Scientist: The target is an FHA domain-containing protein from unclassified Nitrospirota: MKRTNKPEDETRIGGPAAPEQKIPSRLQASLVILEGKVPGMEYALTKTYTVIGRDKSADIMPTDSRISRRHAVIVYLDDSYILKDLDSTNGTVMNGAFIKQANLRHGDKFRIGETTFQFVVQENPRNTTYEIE
The starting nanobody, numbered sequentially along its chain, is: QVQLQESGGGVVGPGGSLRLACAFSGRISSRAVIAWFRQTPGEERDFVAAINLRRGIISYGDFVEGRFTITRDNAKNTVNLQMNFLKPEDTADYYCAAIWVTPSGGEETYWGQGTQVTVSS

Co-folded model of the target and the binder:
């Protein structure tokens, strides 16, 4: 019964036999700017790998000239979000210290350049929707 | 299209109060920020206050120092800025903006036409 098999994703992440690391639909994760040019800006984290940087190839491009072209990445792996610095010029700061890598939990804050983000995640969020049409 | 209309500006004495309103309509992202900025002639726009529509997170510029309160009226698609204890340095054109992230990860910004606030003795 080939139709009962959903199409397998034809792209795979990593080497042989690595499972696809998709974010479960039950999770709604975002970065919210707490300090920066436009506080309150929200960037949805919908990809397994999300690059933050000034370059147009980045997935999140905050308005901040002190952020490197490819500054940091957020990786979803094993039910966790991991923040990694990509050898940025000005570094990534979390809890007052420069980090190379850190786990992100709901409410955690980190700074790149002059922009402070808060990581927020909800599981099975209540529907409060604003669609203005 | 996206439309933003400010109202409520005017002239008050020092220590007075004004309430600005920003009515917004059109196709605005559910993750948009509705923000107030102000501008004096010859200067760049300064951030005043913002509310994230999806989460209700509120932020203020440092100069606000607790004097302003941003609130949202979901029934009217309006964001209000209550300004108390106004000072002459608060004199400016106040602009409402709707700002959100594009699919490419950048920003999209729509501005209103502005409303003048003048604080004079």

Colleague: All structures and binding outcomes here are computed predictions, not experimental measurements.

Scientist: The first design is Ile28Val, in the binder's CDR1. Ile28 only grazes the target's Tyr130 and Ile132. What happens?

Colleague: Predicted stability is essentially unchanged, so the starting design remains the parent. Valine makes no lasting target contact, but there was probably little to lose.

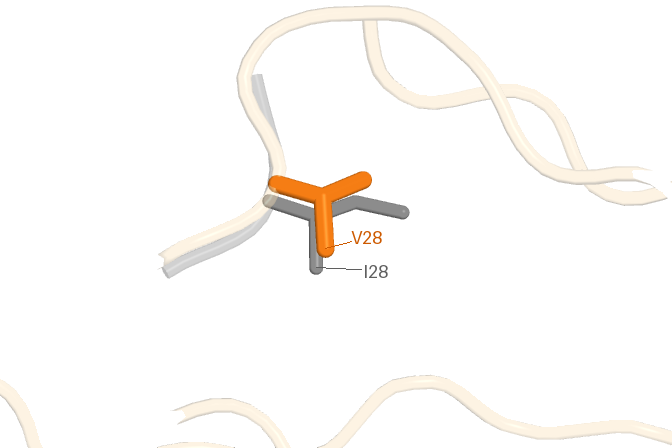
Ile28Val, with the old side chain gray and the new one orange; target residues, blue in these close-ups, are too distant to appear. Throughout, dashed lines are the polar contacts of just the one model drawn; some don't hold up in repeat predictions, and the text doesn't count them.

Scientist: What about Val33Tyr, also in CDR1? Val33 rests against the target's Gly40 and Met41.

Colleague: It is predicted to destabilize the complex, and no reliable binding arrangement emerges. A tyrosine ring may be too bulky so close to the target's backbone.

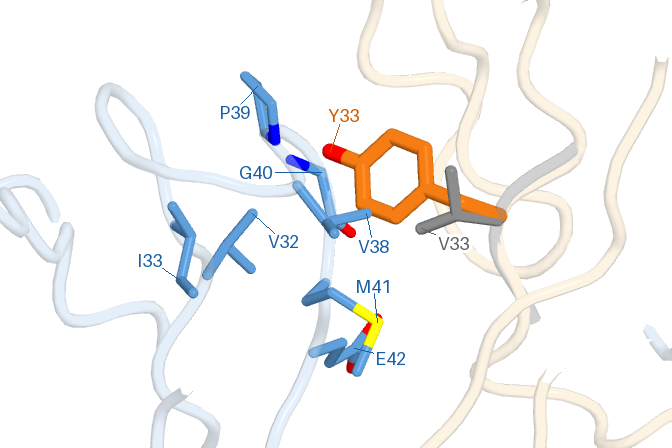
Val33Tyr overlaid on the parent's pose, with target residues including Gly40 and Met41.

Scientist: In CDR3, Ile99 sits against the target's Val38 and Met41. Does Ile99Met suit that patch?

Colleague: The edit is predicted to destabilize the complex, leaving its geometry uncertain. Methionine is also hydrophobic, but its flexible chain may fit less snugly than branched isoleucine.

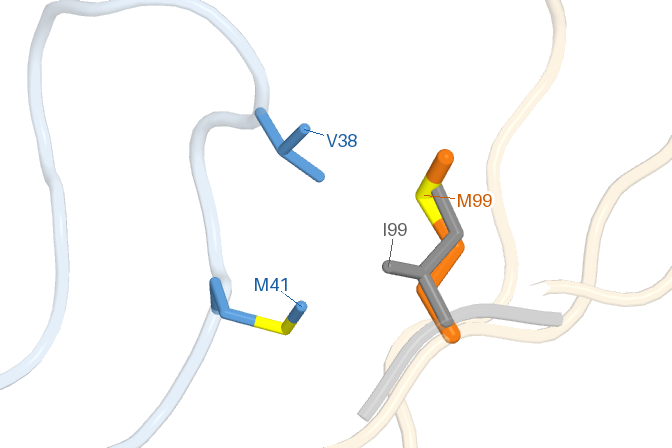
Ile99Met with the target's Val38 and Met41.

Scientist: Asn52 in CDR2 hydrogen-bonds to the target's Gly40 backbone and to Glu42. How does Asn52Lys fare?

Colleague: Strong destabilization is predicted, with no dependable pose. Although lysine could pair with glutamate, it is probably too long to reproduce both short-range bonds.

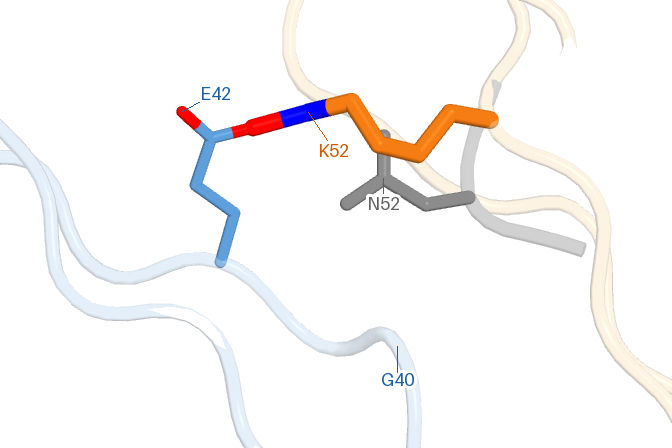
Asn52Lys with the target's Gly40 and Glu42.

Scientist: And Gly106Met? That CDR3 glycine just brushes the target's Met61.

Colleague: Methionine is predicted to destabilize the complex, and the binder's placement becomes unclear. So faint a contact doesn't explain this; perhaps the loop needs glycine's flexibility.

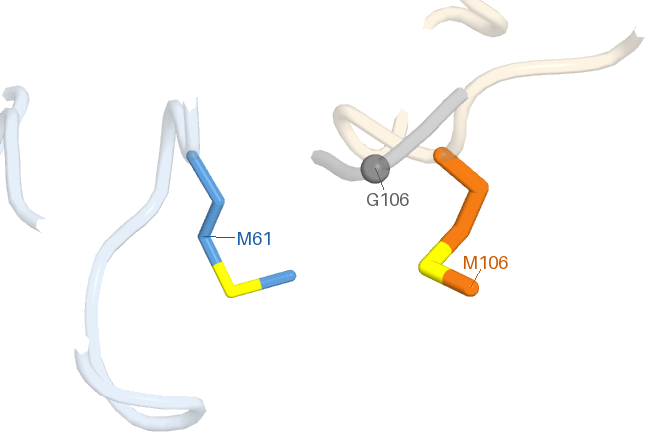
Gly106Met with the target's Met61.

Scientist: Back at the binder's Asn52, which bonds to the target's Gly40 and Glu42, what does Asn52Asp do?

Colleague: It is predicted to destabilize the complex severely, without a trustworthy pose. Aspartate keeps the size but loses the amide's hydrogen-bond donor, and its negative charge likely repels Glu42.

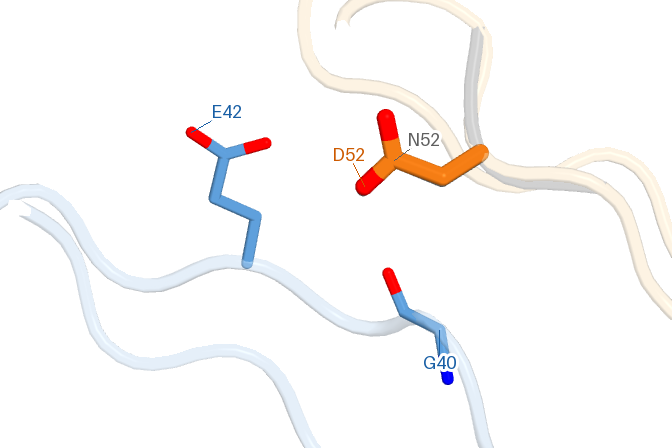
Asn52Asp overlaid on the parent's pose, with the target's Gly40 and Glu42.

Scientist: Next is Arg54Asn in CDR2. Arg54 hydrogen-bonds to the target's Gln28 and forms a salt bridge with Glu42.

Colleague: This is predicted to stabilize the complex and becomes the parent. Asn54 lies against Glu42 and hydrogen-bonds to it. The binder's Arg55 gains hydrogen bonds to the target's Gln28 backbone and Ser30, while the binder's Ser59 loses contact with the target's Pro39. Removing one of two adjacent arginines may let the other settle.

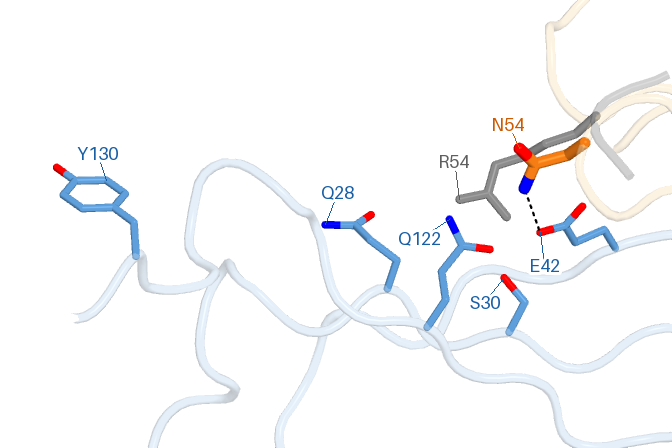
Arg54Asn with target residues including Gln28, Ser30 and Glu42.

Scientist: What of Arg55Thr? Arg55 now hydrogen-bonds to the target's Gln28 backbone, Ser30 and Gln122, pairs with Glu42 and leans on Val120.

Colleague: The prediction is a greatly destabilized complex with no well-defined arrangement. Threonine is probably too short to cover this strand surface.

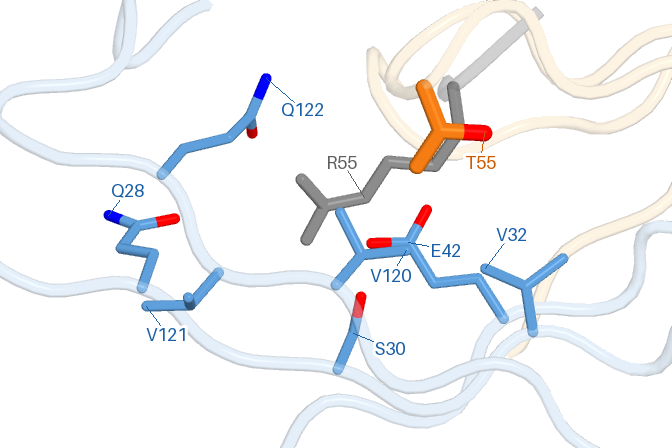
Arg55Thr with target residues including Glu42, Val120 and Gln122.

Scientist: And Arg55Ser, replacing the same arginine with its polar network and Val120 contact?

Colleague: Serine is also predicted to destabilize the complex sharply, again with an uncertain pose. A small polar side chain likely leaves Val120 uncovered and replaces none of the bonds.

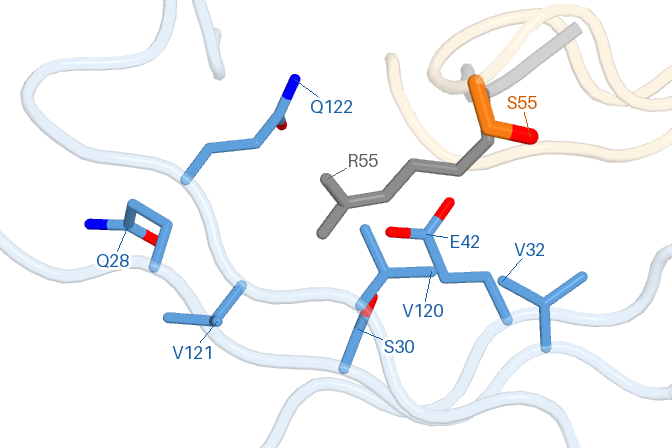
Arg55Ser with target residues including Ser30, Glu42 and Val120.

Scientist: Ile57, further along CDR2, touches the target's Val32. What follows from Ile57Gly?

Colleague: A less stable complex is predicted. Glycine keeps no consistent target contact, suggesting that hydrophobic cover over Val32 matters.

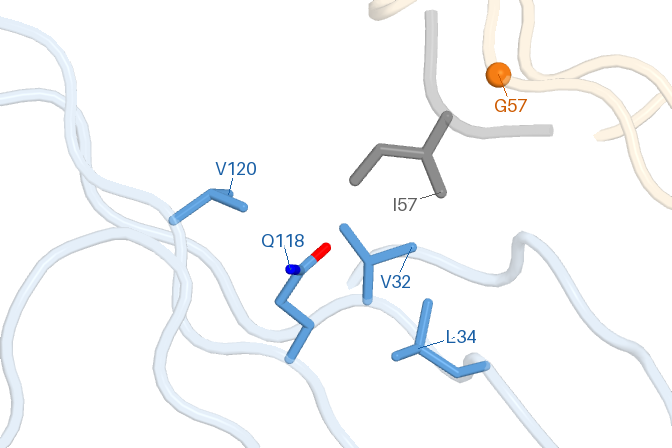
Ile57Gly with target residues including Val32 and Val120.

Scientist: In CDR3, Val101 contacts the target's Met41 and Tyr43. How about Val101Ile?

Colleague: Predicted stability holds about level, and the parent stays. Isoleucine touches the same pair, while the binder's Ser30 picks up the target's Tyr130. The extra carbon seems tolerated without helping.

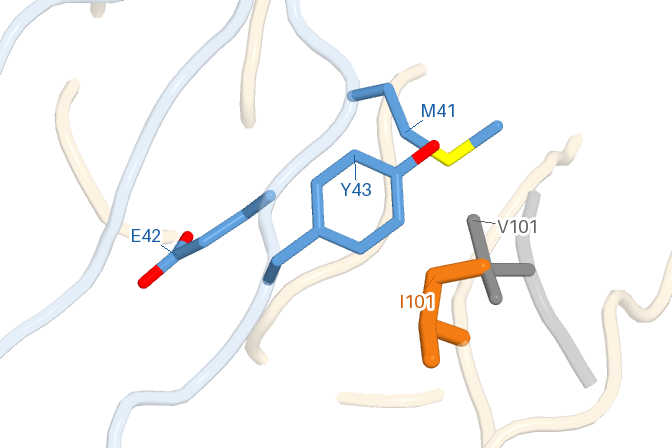
Val101Ile with the target's Met41, Glu42 and Tyr43.

Scientist: Then Arg55Leu. The binder's arginine bonds to the target's Gln28, Ser30, Gln122 and Glu42, and rests on Val120.

Colleague: Leucine is predicted to stabilize the complex, so it joins Asn54 in the new parent. It nestles against Glu42 and Val120, the binder shifts, and its Arg31 gains a hydrogen bond to the target's Ser30. Taken with threonine and serine, this suggests position 55 needs enough nonpolar reach rather than a charge.

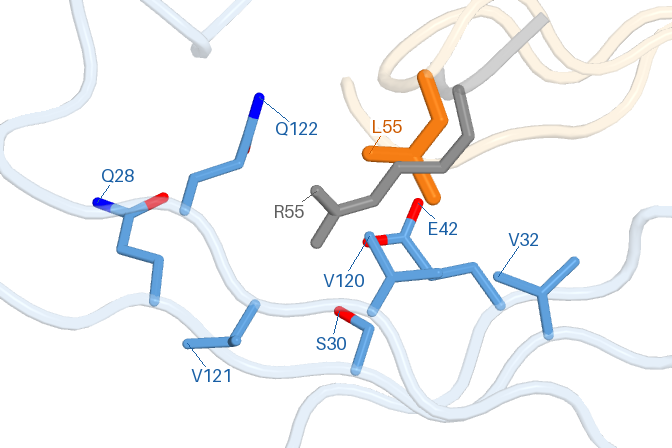
Arg55Leu with target residues including Ser30, Glu42 and Val120.

Scientist: Leu53 in CDR2 has no persistent target contact in this parent. What does Leu53Trp do?

Colleague: It is predicted to destabilize the complex. Tryptophan adds a hydrogen bond to the target's Tyr130, so the contacts don't explain the loss.

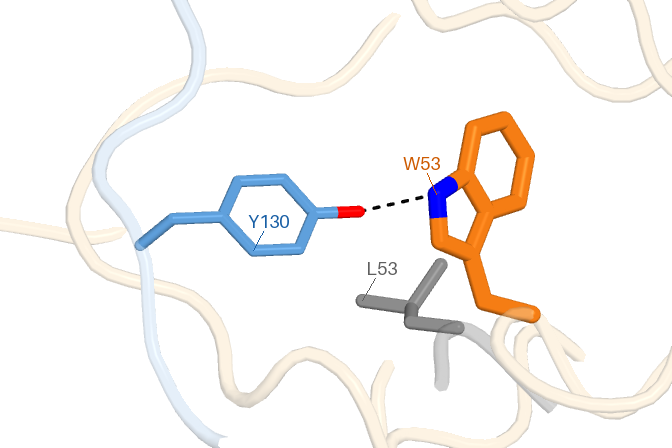
Leu53Trp with the target's Tyr130.

Scientist: What about Val101Phe, where the binder's valine meets the target's Met41 and Tyr43?

Colleague: The complex is predicted to lose stability. Phenylalanine touches both, plus the target's Ile33 and Glu42, but accommodating the ring may strain the surrounding interface.

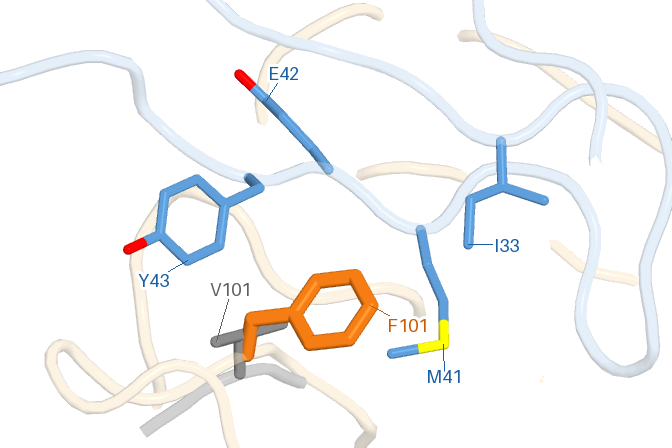
Val101Phe with the target's Ile33, Met41, Glu42 and Tyr43.

Scientist: And Val101Ala, at that same spot against Met41 and Tyr43?

Colleague: Alanine is predicted to stabilize the complex and is carried into the parent. It touches only Tyr43. A smaller side chain may let CDR3 sit more comfortably, although the contacts alone don't show why.

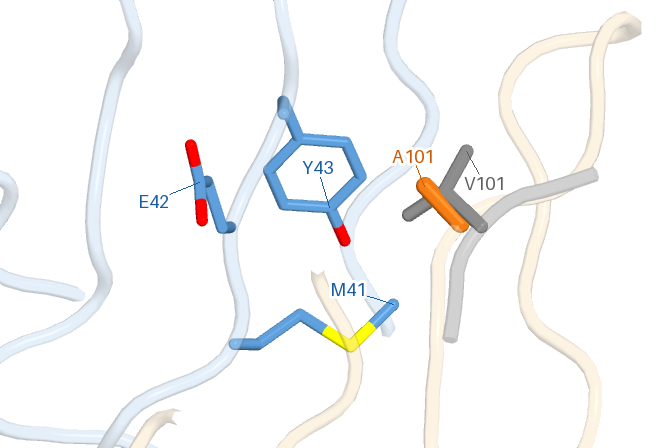
Val101Ala with the target's Met41, Glu42 and Tyr43.

Scientist: The binder's Asn52 still bonds to the target's Gly40 backbone and Glu42. How does Asn52Ser do?

Colleague: Destabilization is predicted. Serine touches Gly40 but makes neither hydrogen bond. Alongside lysine and aspartate, this points to a need for asparagine's length and neutral amide.

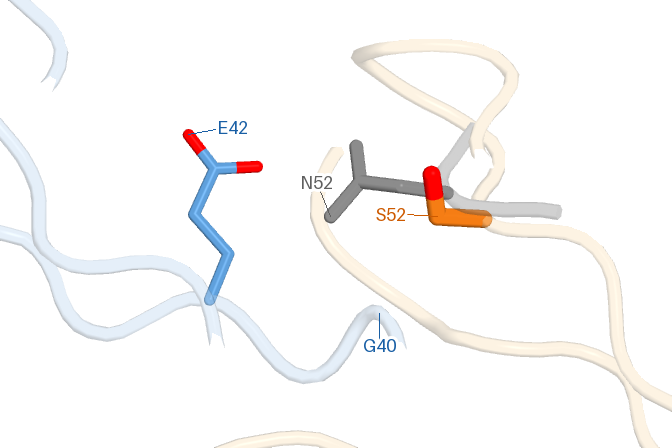
Asn52Ser with the target's Gly40 and Glu42.

Scientist: What happens with Ile57Leu, where the binder's isoleucine covers the target's Val32?

Colleague: There is no appreciable change in predicted stability, so the parent keeps isoleucine. Leucine also covers Val32, suggesting that hydrophobic bulk matters more here than branching.

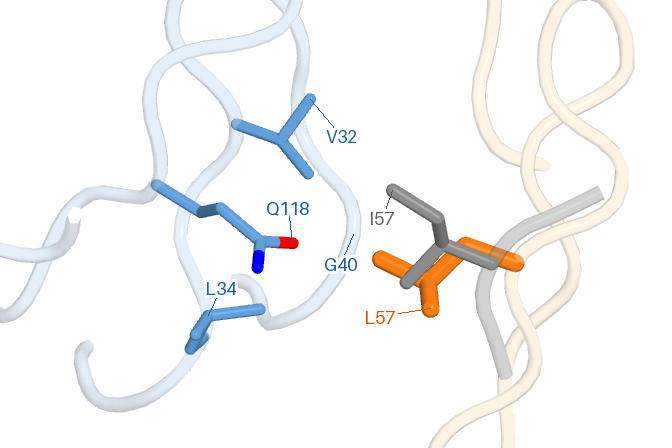
Ile57Leu with target residues including Val32 and Leu34.

Scientist: The binder's Ala101 touches the target's Tyr43. What about Ala101Leu?

Colleague: It is predicted to destabilize the complex markedly. Leucine reaches Met41 as well as Tyr43, and the binder's Ser30 meets the target's Tyr130. However, the binder's Gly105 loses its backbone hydrogen bond to the target's Met61, and its Arg31 loses contact with the target's Ala44. The added bulk probably nudges CDR3 out of place.

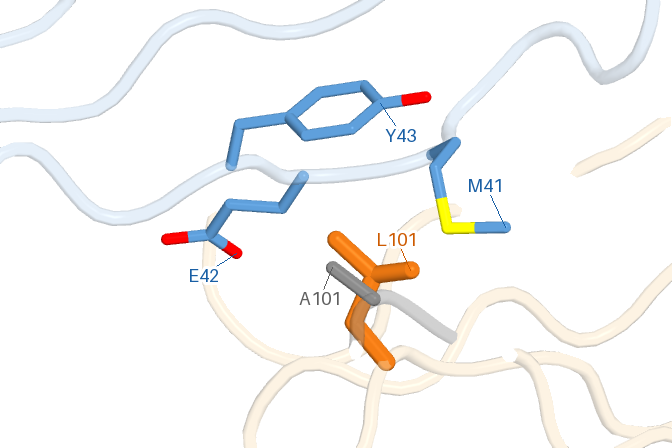
Ala101Leu with the target's Met41, Glu42 and Tyr43.

Scientist: Which design is best overall?

Colleague: Arg54Asn/Arg55Leu/Val101Ala, which is predicted to form a far more stable complex than the start, with a confidently modelled interface: QVQLQESGGGVVGPGGSLRLACAFSGRISSRAVIAWFRQTPGEERDFVAAINLNLGIISYGDFVEGRFTITRDNAKNTVNLQMNFLKPEDTADYYCAAIWATPSGGEETYWGQGTQVTVSS

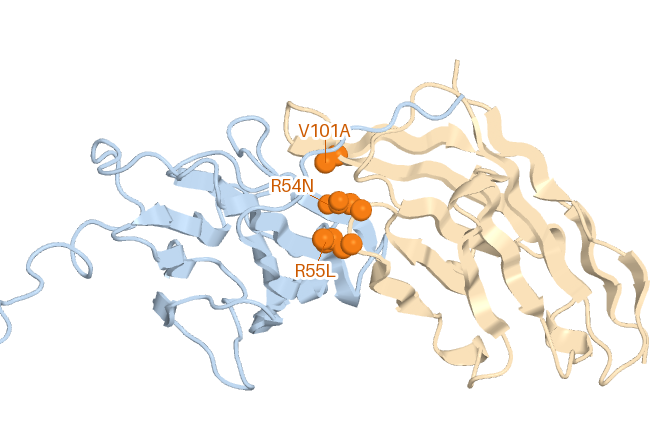
The final complex, with the target pale blue, the binder pale orange and the changed side chains as orange spheres.

Scientist: So what does this target want from a binder?

Colleague: The predictions favor an interface centred on the target's Val38 to Ala44. Its Glu42 takes a salt bridge from the binder's Arg31 and hydrogen bonds from Asn52 and Asn54, with Asn52 also bonding to the Gly40 backbone.

Around that, they favor well-sized nonpolar side chains: the binder's Leu55 on the target's Val120, isoleucine or leucine at 57 on Val32, Val33 on Gly40, Ile99 on Val38, and a small Ala101 on Tyr43. The binder's Gly105 holds the backbone of the target's Met61, while framework Phe24 and Phe47 meet the target's Ile132 and Pro39, though these three binder positions are not varied.

On the binder, the predictions argue against charged or shorter residues at 52, small polar ones at 55, glycine at 57, large aromatics at 33 and 53, methionine at 99 and 106, and leucine or phenylalanine at 101. Here, additional contacts often fail to bring additional predicted stability.